Antibody variants against a bacterial growth inhibitor

The target is a bacterial growth inhibitor: MTSTVELGEVYVCVFPFTSGQAAKARPVLVLMDLGPDCLVCRITSVPHRGFLDLPVANWQEAGLEKPSTIRLSRLVTVEKPLLRLRIGRLAREDFDRVRALWNEKFRL

The starting antibody Fv, numbered sequentially along each chain: VH: EVQLVQSGAEVKKPGASVKVSCKASGYDFTGYRYHWVRQAPGQGLEWIGGISPQFGETIYRRKFQGRVTMTADTSTSTVYMELSSLRSEDTAVYYCARPSWDEDNYWGQGTLVTVSS VL: DVQVTQSPSSLSASVGDRVTITCRSSQSEYEEYNGAFLSWYLHKPGKAPQLLIYEASTRKSGVPDRFSGSGSGTDFTLTISSLQPEDFATYYCMQLDSNRLTFGQGTKVEIK

The two are predicted to dock like this:
Amino acid sequence: MTSTVELGEVYVCVFPFTSGQAAKARPVLVLMDLGPDCLVCRITSVPHRGFLDLPVANWQEAGLEKPSTIRLSRLVTVEKPLLRLRIGRLAREDFDRVRALWNEKFRL
Amino acid sequence: EVQLVQSGAEVKKPGASVKVSCKASGYDFTGYRYHWVRQAPGQGLEWIGGISPQFGETIYRRKFQGRVTMTADTSTSTVYMELSSLRSEDTAVYYCARPSWDEDNYWGQGTLVTVSS
Amino acid sequence: DVQVTQSPSSLSASVGDRVTITCRSSQSEYEEYNGAFLSWYLHKPGKAPQLLIYEASTRKSGVPDRFSGSGSGTDFTLTISSLQPEDFATYYCMQLDSNRLTFGQGTKVEIK
């Protein structure tokens, strides 16, 4: 059985690469527990102002080391063991903005 | 400016306990995990354990399980490590650290604990 | 359980020498990703450890470019291309995994 992750948690995740290069560790936001896998999106310290980019207002509370941006355009499904370090959870204010942006932009 | 400032040197007798403090300043204390690392004379760096004040979670190296307790006080932005049943081999410099997966890595100045009869 | 072994335990070198320190970091699964959480530290007596390299090969800002890290999987190397008098210290590799830190035994670099 795989451990449960919760929506809004922040992890440092290892991303598998196609090139066989050394893996990169990046903070990610957990969006959905899928059992052995989870849906996540990238978090970056590089400022981005795209329509799917959301600055983290309370980045320190989330466990991030720097002002950061959630990139909902960078979705990926990863195996849970690749979530190597749990560093925090979004503050409610930030989570509510993620939910609002998601619900506005991701309609099928 | 991020700083981790530790309590002063301690001299203890075998069998006693010691409690070392580490005060964080210059940032929001609760969003980070703090670790304790020691170096005995002539030895390498040794991880003791870590604490997340936000989650109330502690993880100890098995060697120290049962002798170490780590706590945090959010009102003073301070983490503590208490080591009990001290022996002469516990003589070391004890560091608190906020290590990171990236370059934002901070260490306290170290606290010398001497255990002697 | 993560195991980290480092070699050599000590070495003597002259100013200007190329120094190479190796680190083996192993665990039961997903070893190909070890480098993402592999760091190198410099430690001098009376001072706190100083981060040199993180993510196996990325220099911390302000660290001189004579320091370089390389490797992947289980095998990692710290290289000092031209040893300077201020570089005598003990060097440690460290693996972060599952909120645990594991240090190598250290390599004492002594300047002749």
């Amino acid at each position: 059985m795989t451990s449960t992750v919760e929506l809004g948690e922040v992890y440092v995740c290892v991303f598998p690469f196609t090139s066989g290069q050394a893996a990169k560790a990046r903070p990610v936001l957990v969006l959905m527990d899928l059992g052995p896998d989870c849906l996540v999106c990238r978090i970056t310290s590089v400022p981005h102002r795209g329509f799917l980019d959301l600055p983290v207002a309370n980045w320190q509370e989330a466990g991030l080391e720097k002002p950061s941006t959630i990139r909902l355009s960078r979705l990926v499904t990863v195996e849970k063991p690749l979530l190597r370090l749990r560093i925090g959870r979004l503050a409610r204010e930030d989570f509510d903005r993620v939910r609002a942006l998601w619900n506005e932009k991701f309609r099928l | 400016e991020v700083q981790l400032v530790q309590s002063g040197a301690e001299v203890k007798k075998p069998g006693a306990s010691v409690k070392v403090s580490c005060k964080a300043s210059g940032y929001d204390f609760t969003g980070y995990r703090y670790h304790w690392v020691r170096q005995a004379p002539g030895q390498g760096l040794e991880w003791i354990g870590g604490i997340s004040p936000q989650f109330g979670e502690t993880i100890y190296r098995r060697k120290f399980q049962g002798r170490v307790t780590m706590t945090a006080d959010t009102s003073t932005s301070t983490v503590y490590m208490e080591l009990s049943s001290l022996r002469s081999e516990d003589t070391a410099v004890y560091y608190c650290a906020r290590p990171s997966w990236d370059e934002d890595n901070y260490w306290g100045q170290g606290t010398l604990v001497t255990v002697s009869s | 359980d993560v195991q980290v072994t480092q070699s050599p335990s000590s070495l003597s070198a002259s100013v200007g020498d190329r120094v190479t320190i190796t680190c083996r970091s192993s665990q039961s699964e997903y070893e190909e990703y070890n480098g993402a959480f592999l760091s190198w530290y410099l430690h001098k007596p009376g001072k706190a450890p100083q981060l040199l390299i993180y993510e196996a090969s990325t220099r911390k800002s302000g660290v001189p470019d004579r320091f370089s890290g390389s490797g992947s999987g289980t095998d990692f190397t710290l290289t000092i291309s031209s040893l300077q008098p201020e570089d005598f210290a003990t060097y440690y590799c460290m693996q972060l995994d599952s909120n645990r830190l594991t240090f190598g035994q250290g390599t004492k670099v002594e300047i002749k």

All structures and outcomes here are computer predictions, untested by experiment.

The first change, VH R98->S, is predicted to impair binding. In the starting design, this CDR-H3 arginine forms a salt bridge with target E65. Serine is short and neutral, so losing the positive charge is a plausible cause, although the variant's placement on the target is too uncertain to tell. The starting design remains the running best.

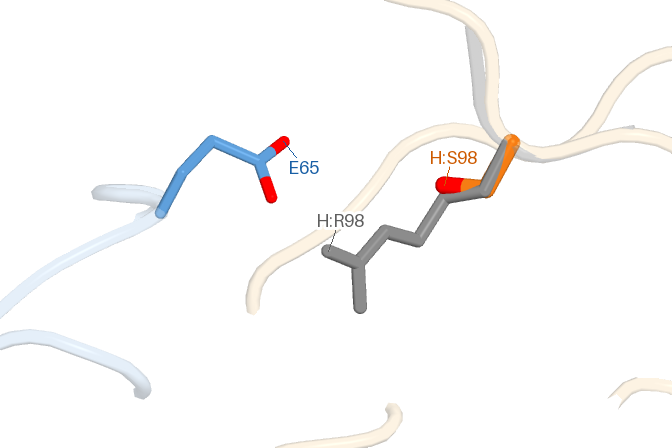
VH R98->S near target E65, laid onto the earlier pose, with the old side chain gray, the new one orange and the target blue. The close-ups each come from a single predicted structure, whose polar contacts are dashed; the discussion ignores those that don't recur across predictions.

The VL Y33->P variant is expected to bind less tightly than the running best. The tyrosine, in CDR-L1, lies against a nonpolar patch made of target V14, P16, A23 and L82. No reliable complex emerges with proline, which probably covers less of that patch and may also bend the loop.

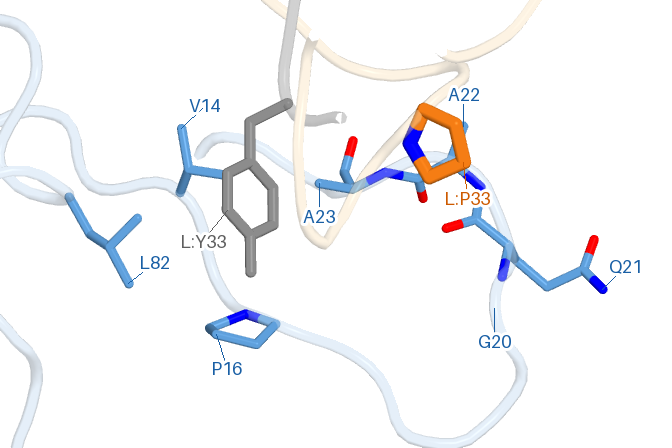
VL Y33->P laid onto the earlier pose, near target V14, P16, A23 and L82.

Variant VL E55->W shows a loss in predicted affinity. This CDR-L2 glutamate only grazes target K24 and A25, and the model cannot place the tryptophan variant with confidence. Such light contact explains little, though a small acid may suit the neighborhood of a lysine better than a bulky ring does.

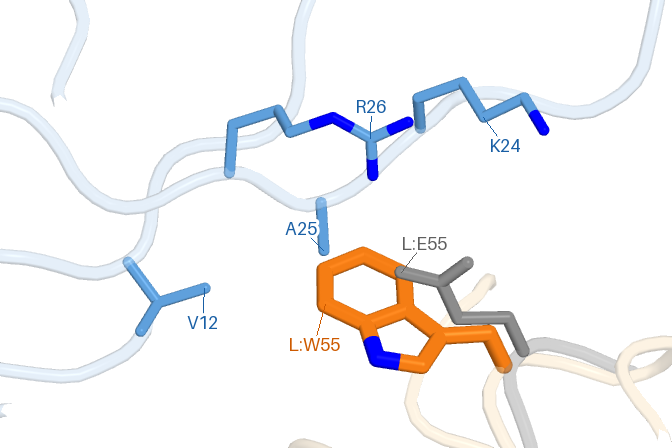
VL E55->W laid onto the earlier pose, near target K24, A25 and R26.

For VL Y33->D, predicted binding is down. The aromatic ring that covers target V14, P16, A23 and L82 gives way to a short, charged side chain, and the binding geometry becomes uncertain. Burying a charge among nonpolar groups is costly. Since proline also fares worse here, the simplest reading is that this patch favors a broad ring.

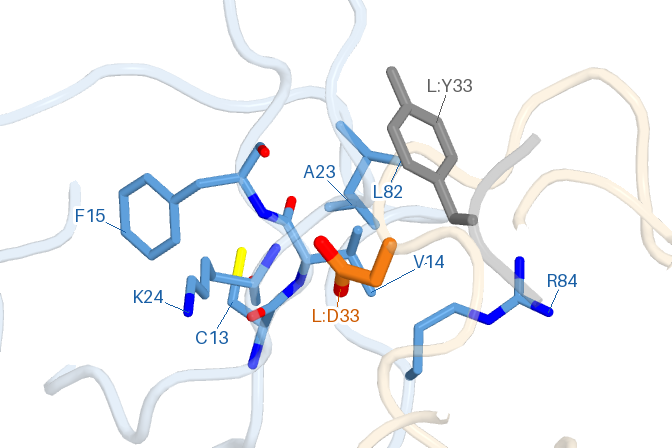
VL Y33->D laid onto the earlier pose, near target V14, F15, A23 and L82.

With VL F37->L and VL S98->G together, the antibody is predicted to bind less readily. The CDR-L1 phenylalanine rests on target V12, V14, A25 and R84, while the CDR-L3 serine just brushes target R84. Leucine offers less surface and glycine can loosen a loop, but there is no dependable structure to inspect, and neither change can be blamed alone.

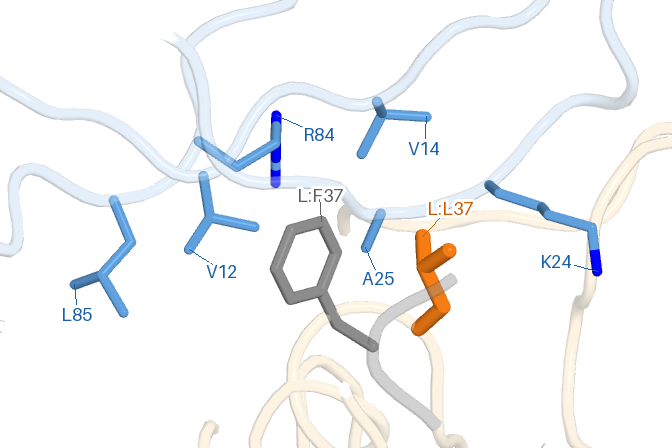
VL F37->L with target V12, V14, A25, R84 and L85.

Introducing VH R33->Y greatly improves predicted binding. The CDR-H1 arginine makes only glancing contact with target R86, and the tyrosine has no consistent partner. Around it, however, VH E57 gains a salt bridge with target R86 and VH Y32 settles against target G63. Less favorably, VH D28 approaches the like-charged target E61, and VL Y30 loses its hydrogen bond to target E79.

The benefit may come from removing a positive charge beside target R86, leaving that residue free to pair with the antibody's glutamate. This variant becomes the running best.

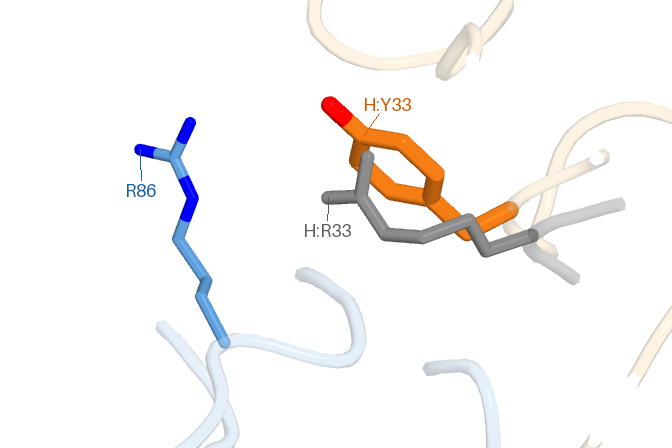
VH R33->Y with target R86.

The variant combining VH F55->W and VL A36->S is modelled as binding less tightly than the running best. In CDR-H2, tryptophan keeps the phenylalanine's contacts with target R86, G88 and R89 and also reaches target E9. In CDR-L1, serine skims target V14, A23 and A25 just as alanine does. VL Y30 regains its hydrogen bond to target E79, while VL E55 loses one to the backbone of target A25. These mixed shifts do not clearly explain the loss or single out either change, and both changes are dropped.

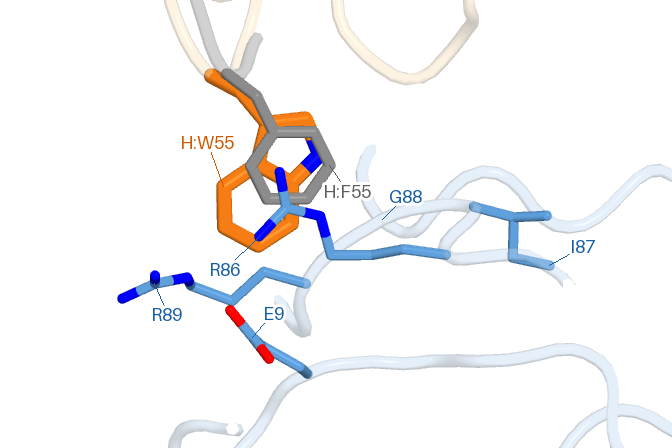
VH F55->W with target E9, R86, G88 and R89.

Variant VL L96->Y shows essentially no change in predicted affinity. The CDR-L3 tyrosine presses against target L85, which the leucine hardly reaches, but VH W101 and VL N99 lose their contacts with that same residue. Elsewhere, VH G31 gains a backbone hydrogen bond with target G63, VH Y33 meets target I87 and VH F55 meets target E9. The gains and losses appear to cancel, and leucine stays.

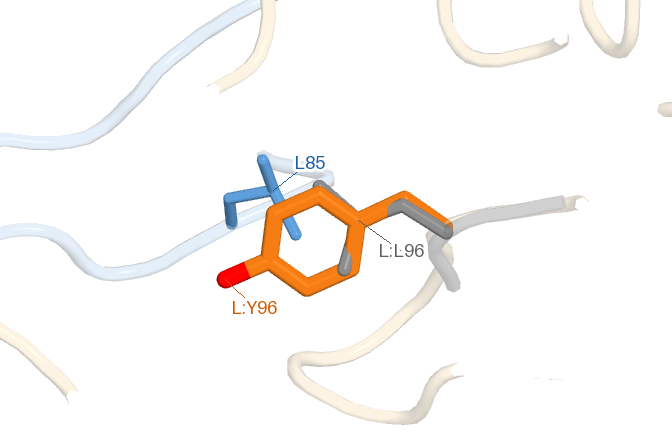
VL L96->Y with target L85.

For VH F55->A, computed binding is sharply down. The phenylalanine lies across R86, G88 and R89 on a target strand, whereas alanine keeps only a faint contact with target R86. The salt bridge between VH E57 and target R86 also disappears. The ring may therefore both cover the strand and hold the arginine in position for its partner. The running best keeps it.

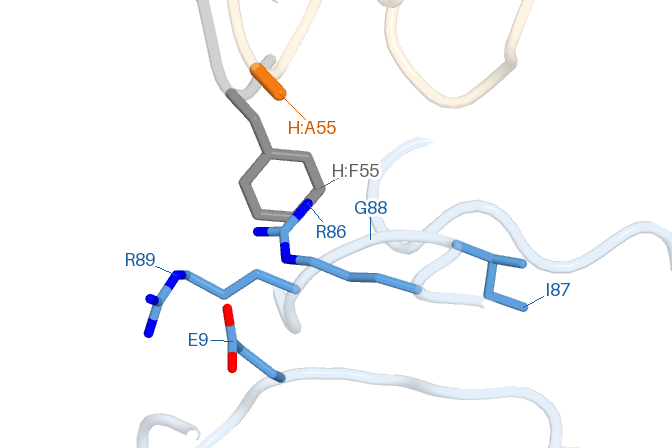
VH F55->A with target R86, G88 and R89.

With VH D104->S, the antibody is predicted to bind more readily. The CDR-H3 aspartate sits against target E65, putting two negative charges close together. Serine keeps the contact and adds a hydrogen bond to that glutamate, and VH S100 now touches it too. Trading repulsion for a hydrogen bond probably accounts for the gain, and the change joins VH R33->Y in the running best.

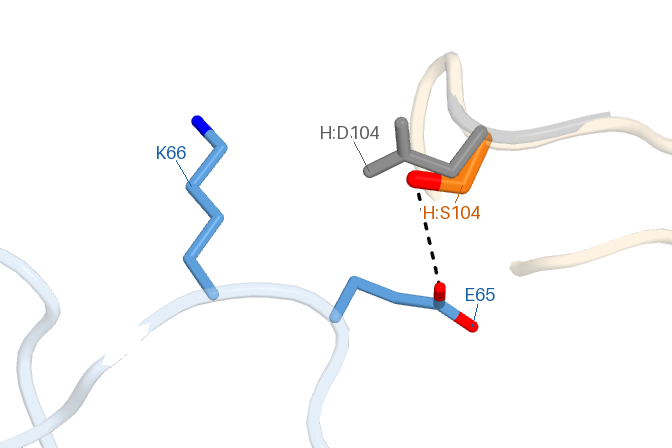
VH D104->S with target E65 and K66.

Introduced together, VH Y32->R and VL F37->L improve predicted binding. The CDR-H1 tyrosine touches target Q60 and G63 and hydrogen-bonds to the backbone of target L64. Arginine keeps the G63 contact, forms a salt bridge with target E65 and lies against target I87, with a hydrogen bond between their backbones. Nearby, VH Y27 gains hydrogen bonds to the backbone of target Q60 and L64.

The VL leucine retains target V14, R84 and L85, exchanging V12 for A25. Another positive charge at target E65 is an appealing explanation, but neither change is tested alone, and the earlier variant with this leucine had a different partner change and background. Both changes enter the running best.

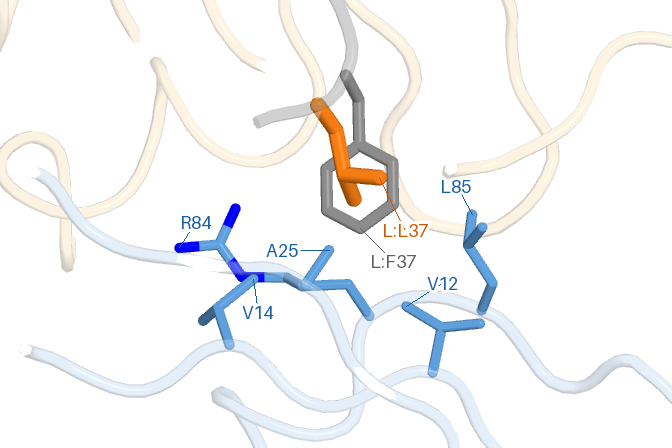
VL F37->L with target V12, V14, A25, R84 and L85.

The VL Y30->R variant is expected to bind about as tightly as the running best. In CDR-L1, the tyrosine's hydrogen bond to target E79 becomes a salt bridge, and the contacts with target L82 and R84 persist. Contact with target P81 passes to VL E29, both VL Q27 and VL E29 gain hydrogen bonds to target R84, and VL Y33 leaves target F15. The two arrangements seem about equally suitable, and tyrosine is retained.

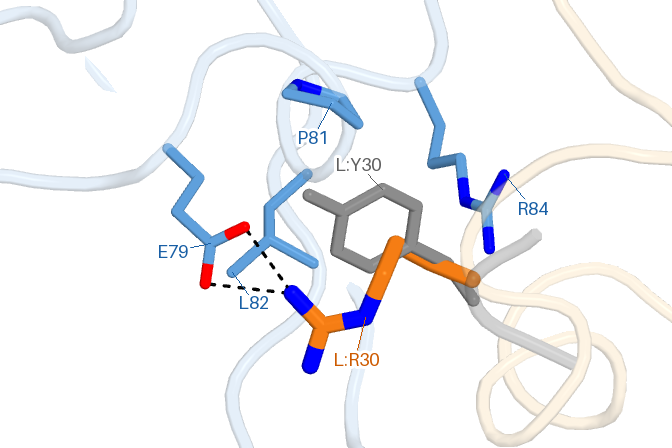
VL Y30->R with target E79, P81, L82 and R84.

Variant VH D102->K brings no real change in computed affinity. It removes another CDR-H3 acid from beside target E65, but the lysine scarcely reaches that glutamate, and both VH R32 and VH R98 lose their salt bridges to it. VH R32 instead bonds to the backbone of target G63 and L64. Any relief from repulsion may be offset by the lost charge pairs, and the change is not carried forward.

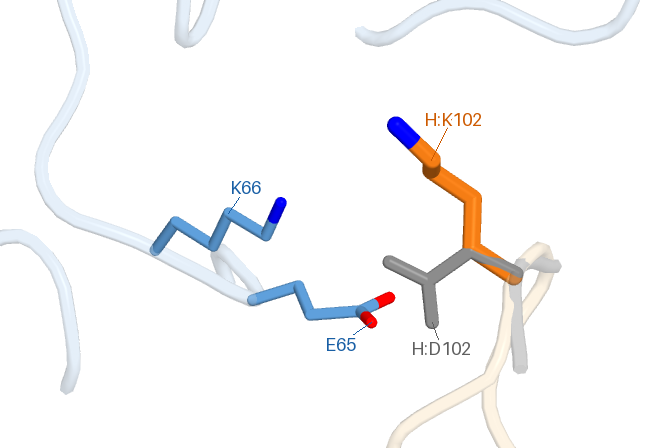
VH D102->K with target E65 and K66.

For VH Y27->L, predicted binding is flat. The CDR-H1 tyrosine hydrogen-bonds to the backbone of target Q60 and L64, while leucine makes no lasting contact. VH D28 and VH Q54 lose hydrogen bonds as well. In possible compensation, VH D28 is no longer close to the negative charge of target E61, VH T30 touches that glutamate, and VH R32 bonds to the backbone of target G63. The running best keeps its tyrosine.

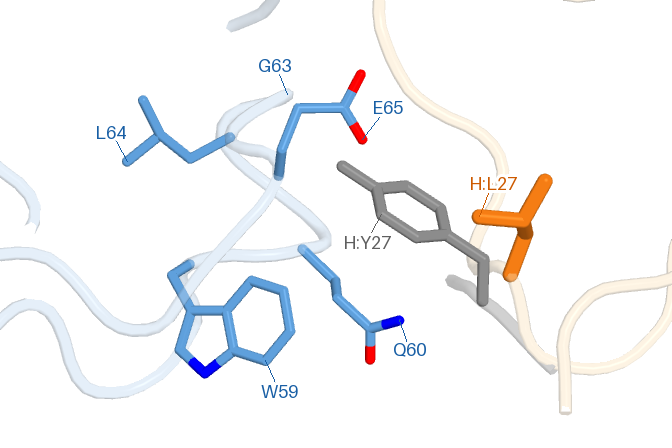
VH Y27->L with target Q60, G63 and L64.

The variant carrying VH Y27->P and VH Q54->D is predicted to bind less tightly than the running best. Proline still touches target Q60 but lacks the tyrosine's hydrogen bonds. The CDR-H2 glutamine bonds to the backbone of target E61 and R89 and rests on target G88, and aspartate maintains none of this. VH R32 also loses its backbone bond with target I87. Since leucine is tolerated at VH position 27, the aspartate is a reasonable suspect, but proline could distort CDR-H1 in a way leucine does not. Neither is kept.

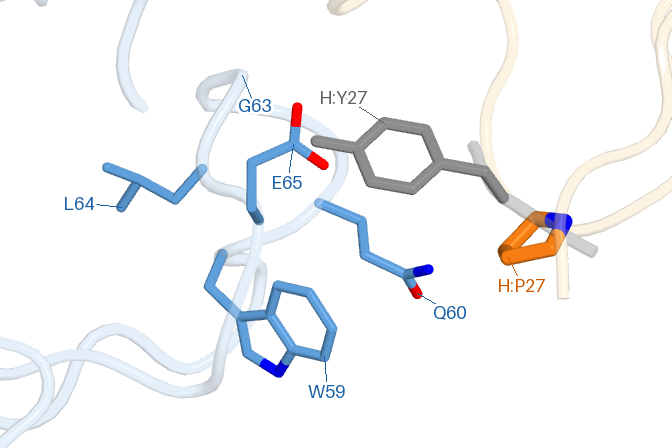
VH Y27->P with target Q60, G63 and L64.

Introducing VH E57->Y severely impairs predicted binding. This CDR-H2 glutamate forms the salt bridge with target R86, which a neutral tyrosine cannot replace, and the variant has no well-defined position on the target. The same bridge appears with VH R33->Y and vanishes with VH F55->A, both large effects, which suggests that it is central to the interface. The glutamate stays.

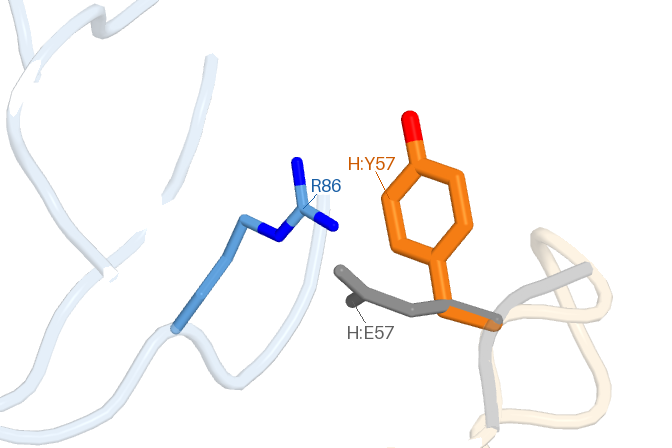
VH E57->Y laid onto the earlier pose, near target R86.

The best design overall carries VH Y32->R, VH R33->Y, VH D104->S and VL F37->L. Its interface is modelled with confidence, and it is predicted to bind far better than the starting design.

Its sequence is: VH: EVQLVQSGAEVKKPGASVKVSCKASGYDFTGRYYHWVRQAPGQGLEWIGGISPQFGETIYRRKFQGRVTMTADTSTSTVYMELSSLRSEDTAVYYCARPSWDESNYWGQGTLVTVSS VL: DVQVTQSPSSLSASVGDRVTITCRSSQSEYEEYNGALLSWYLHKPGKAPQLLIYEASTRKSGVPDRFSGSGSGTDFTLTISSLQPEDFATYYCMQLDSNRLTFGQGTKVEIK

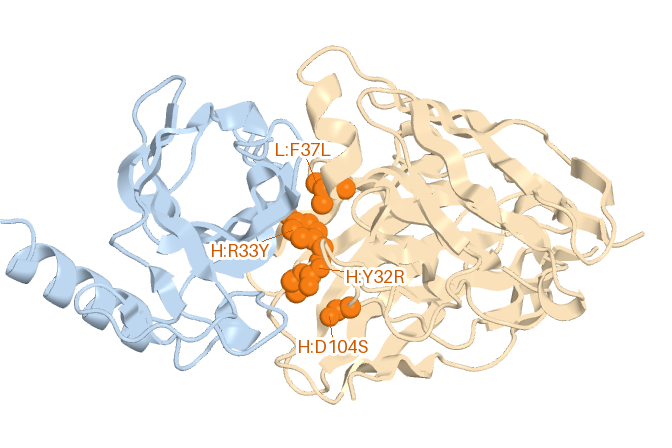
The whole final complex, with the target pale blue, the antibody pale orange and the side chains that differ from the start as orange spheres.

The predictions favor a binder that matches the charges of target R86 and E65. Target R86 is best served by an acid at VH 57, a phenylalanine at VH 55 covering its strand, and a neutral tyrosine in place of arginine at VH 33. Target E65 suits arginine at VH 98 and a small, neutral hydrogen-bond donor at VH 104. Arginine at VH 32 also pairs with it, though the evidence for a benefit comes only in combination with leucine at VL 37. A further positive charge at VH 102 adds nothing.

The target's nonpolar surface favors broad side chains, with VL Y33 over target V14, P16 and L82, and VH W101, never varied here, over target V12, A25 and P27. VH 27, VL 30 and VL 96 each tolerate a quite different residue. The predictions argue against removing the charge at VH 57 or VH 98, giving up the rings at VH 55 or VL 33, replacing the VL 55 glutamate with a bulky aromatic, and combining proline at VH 27 with aspartate at VH 54.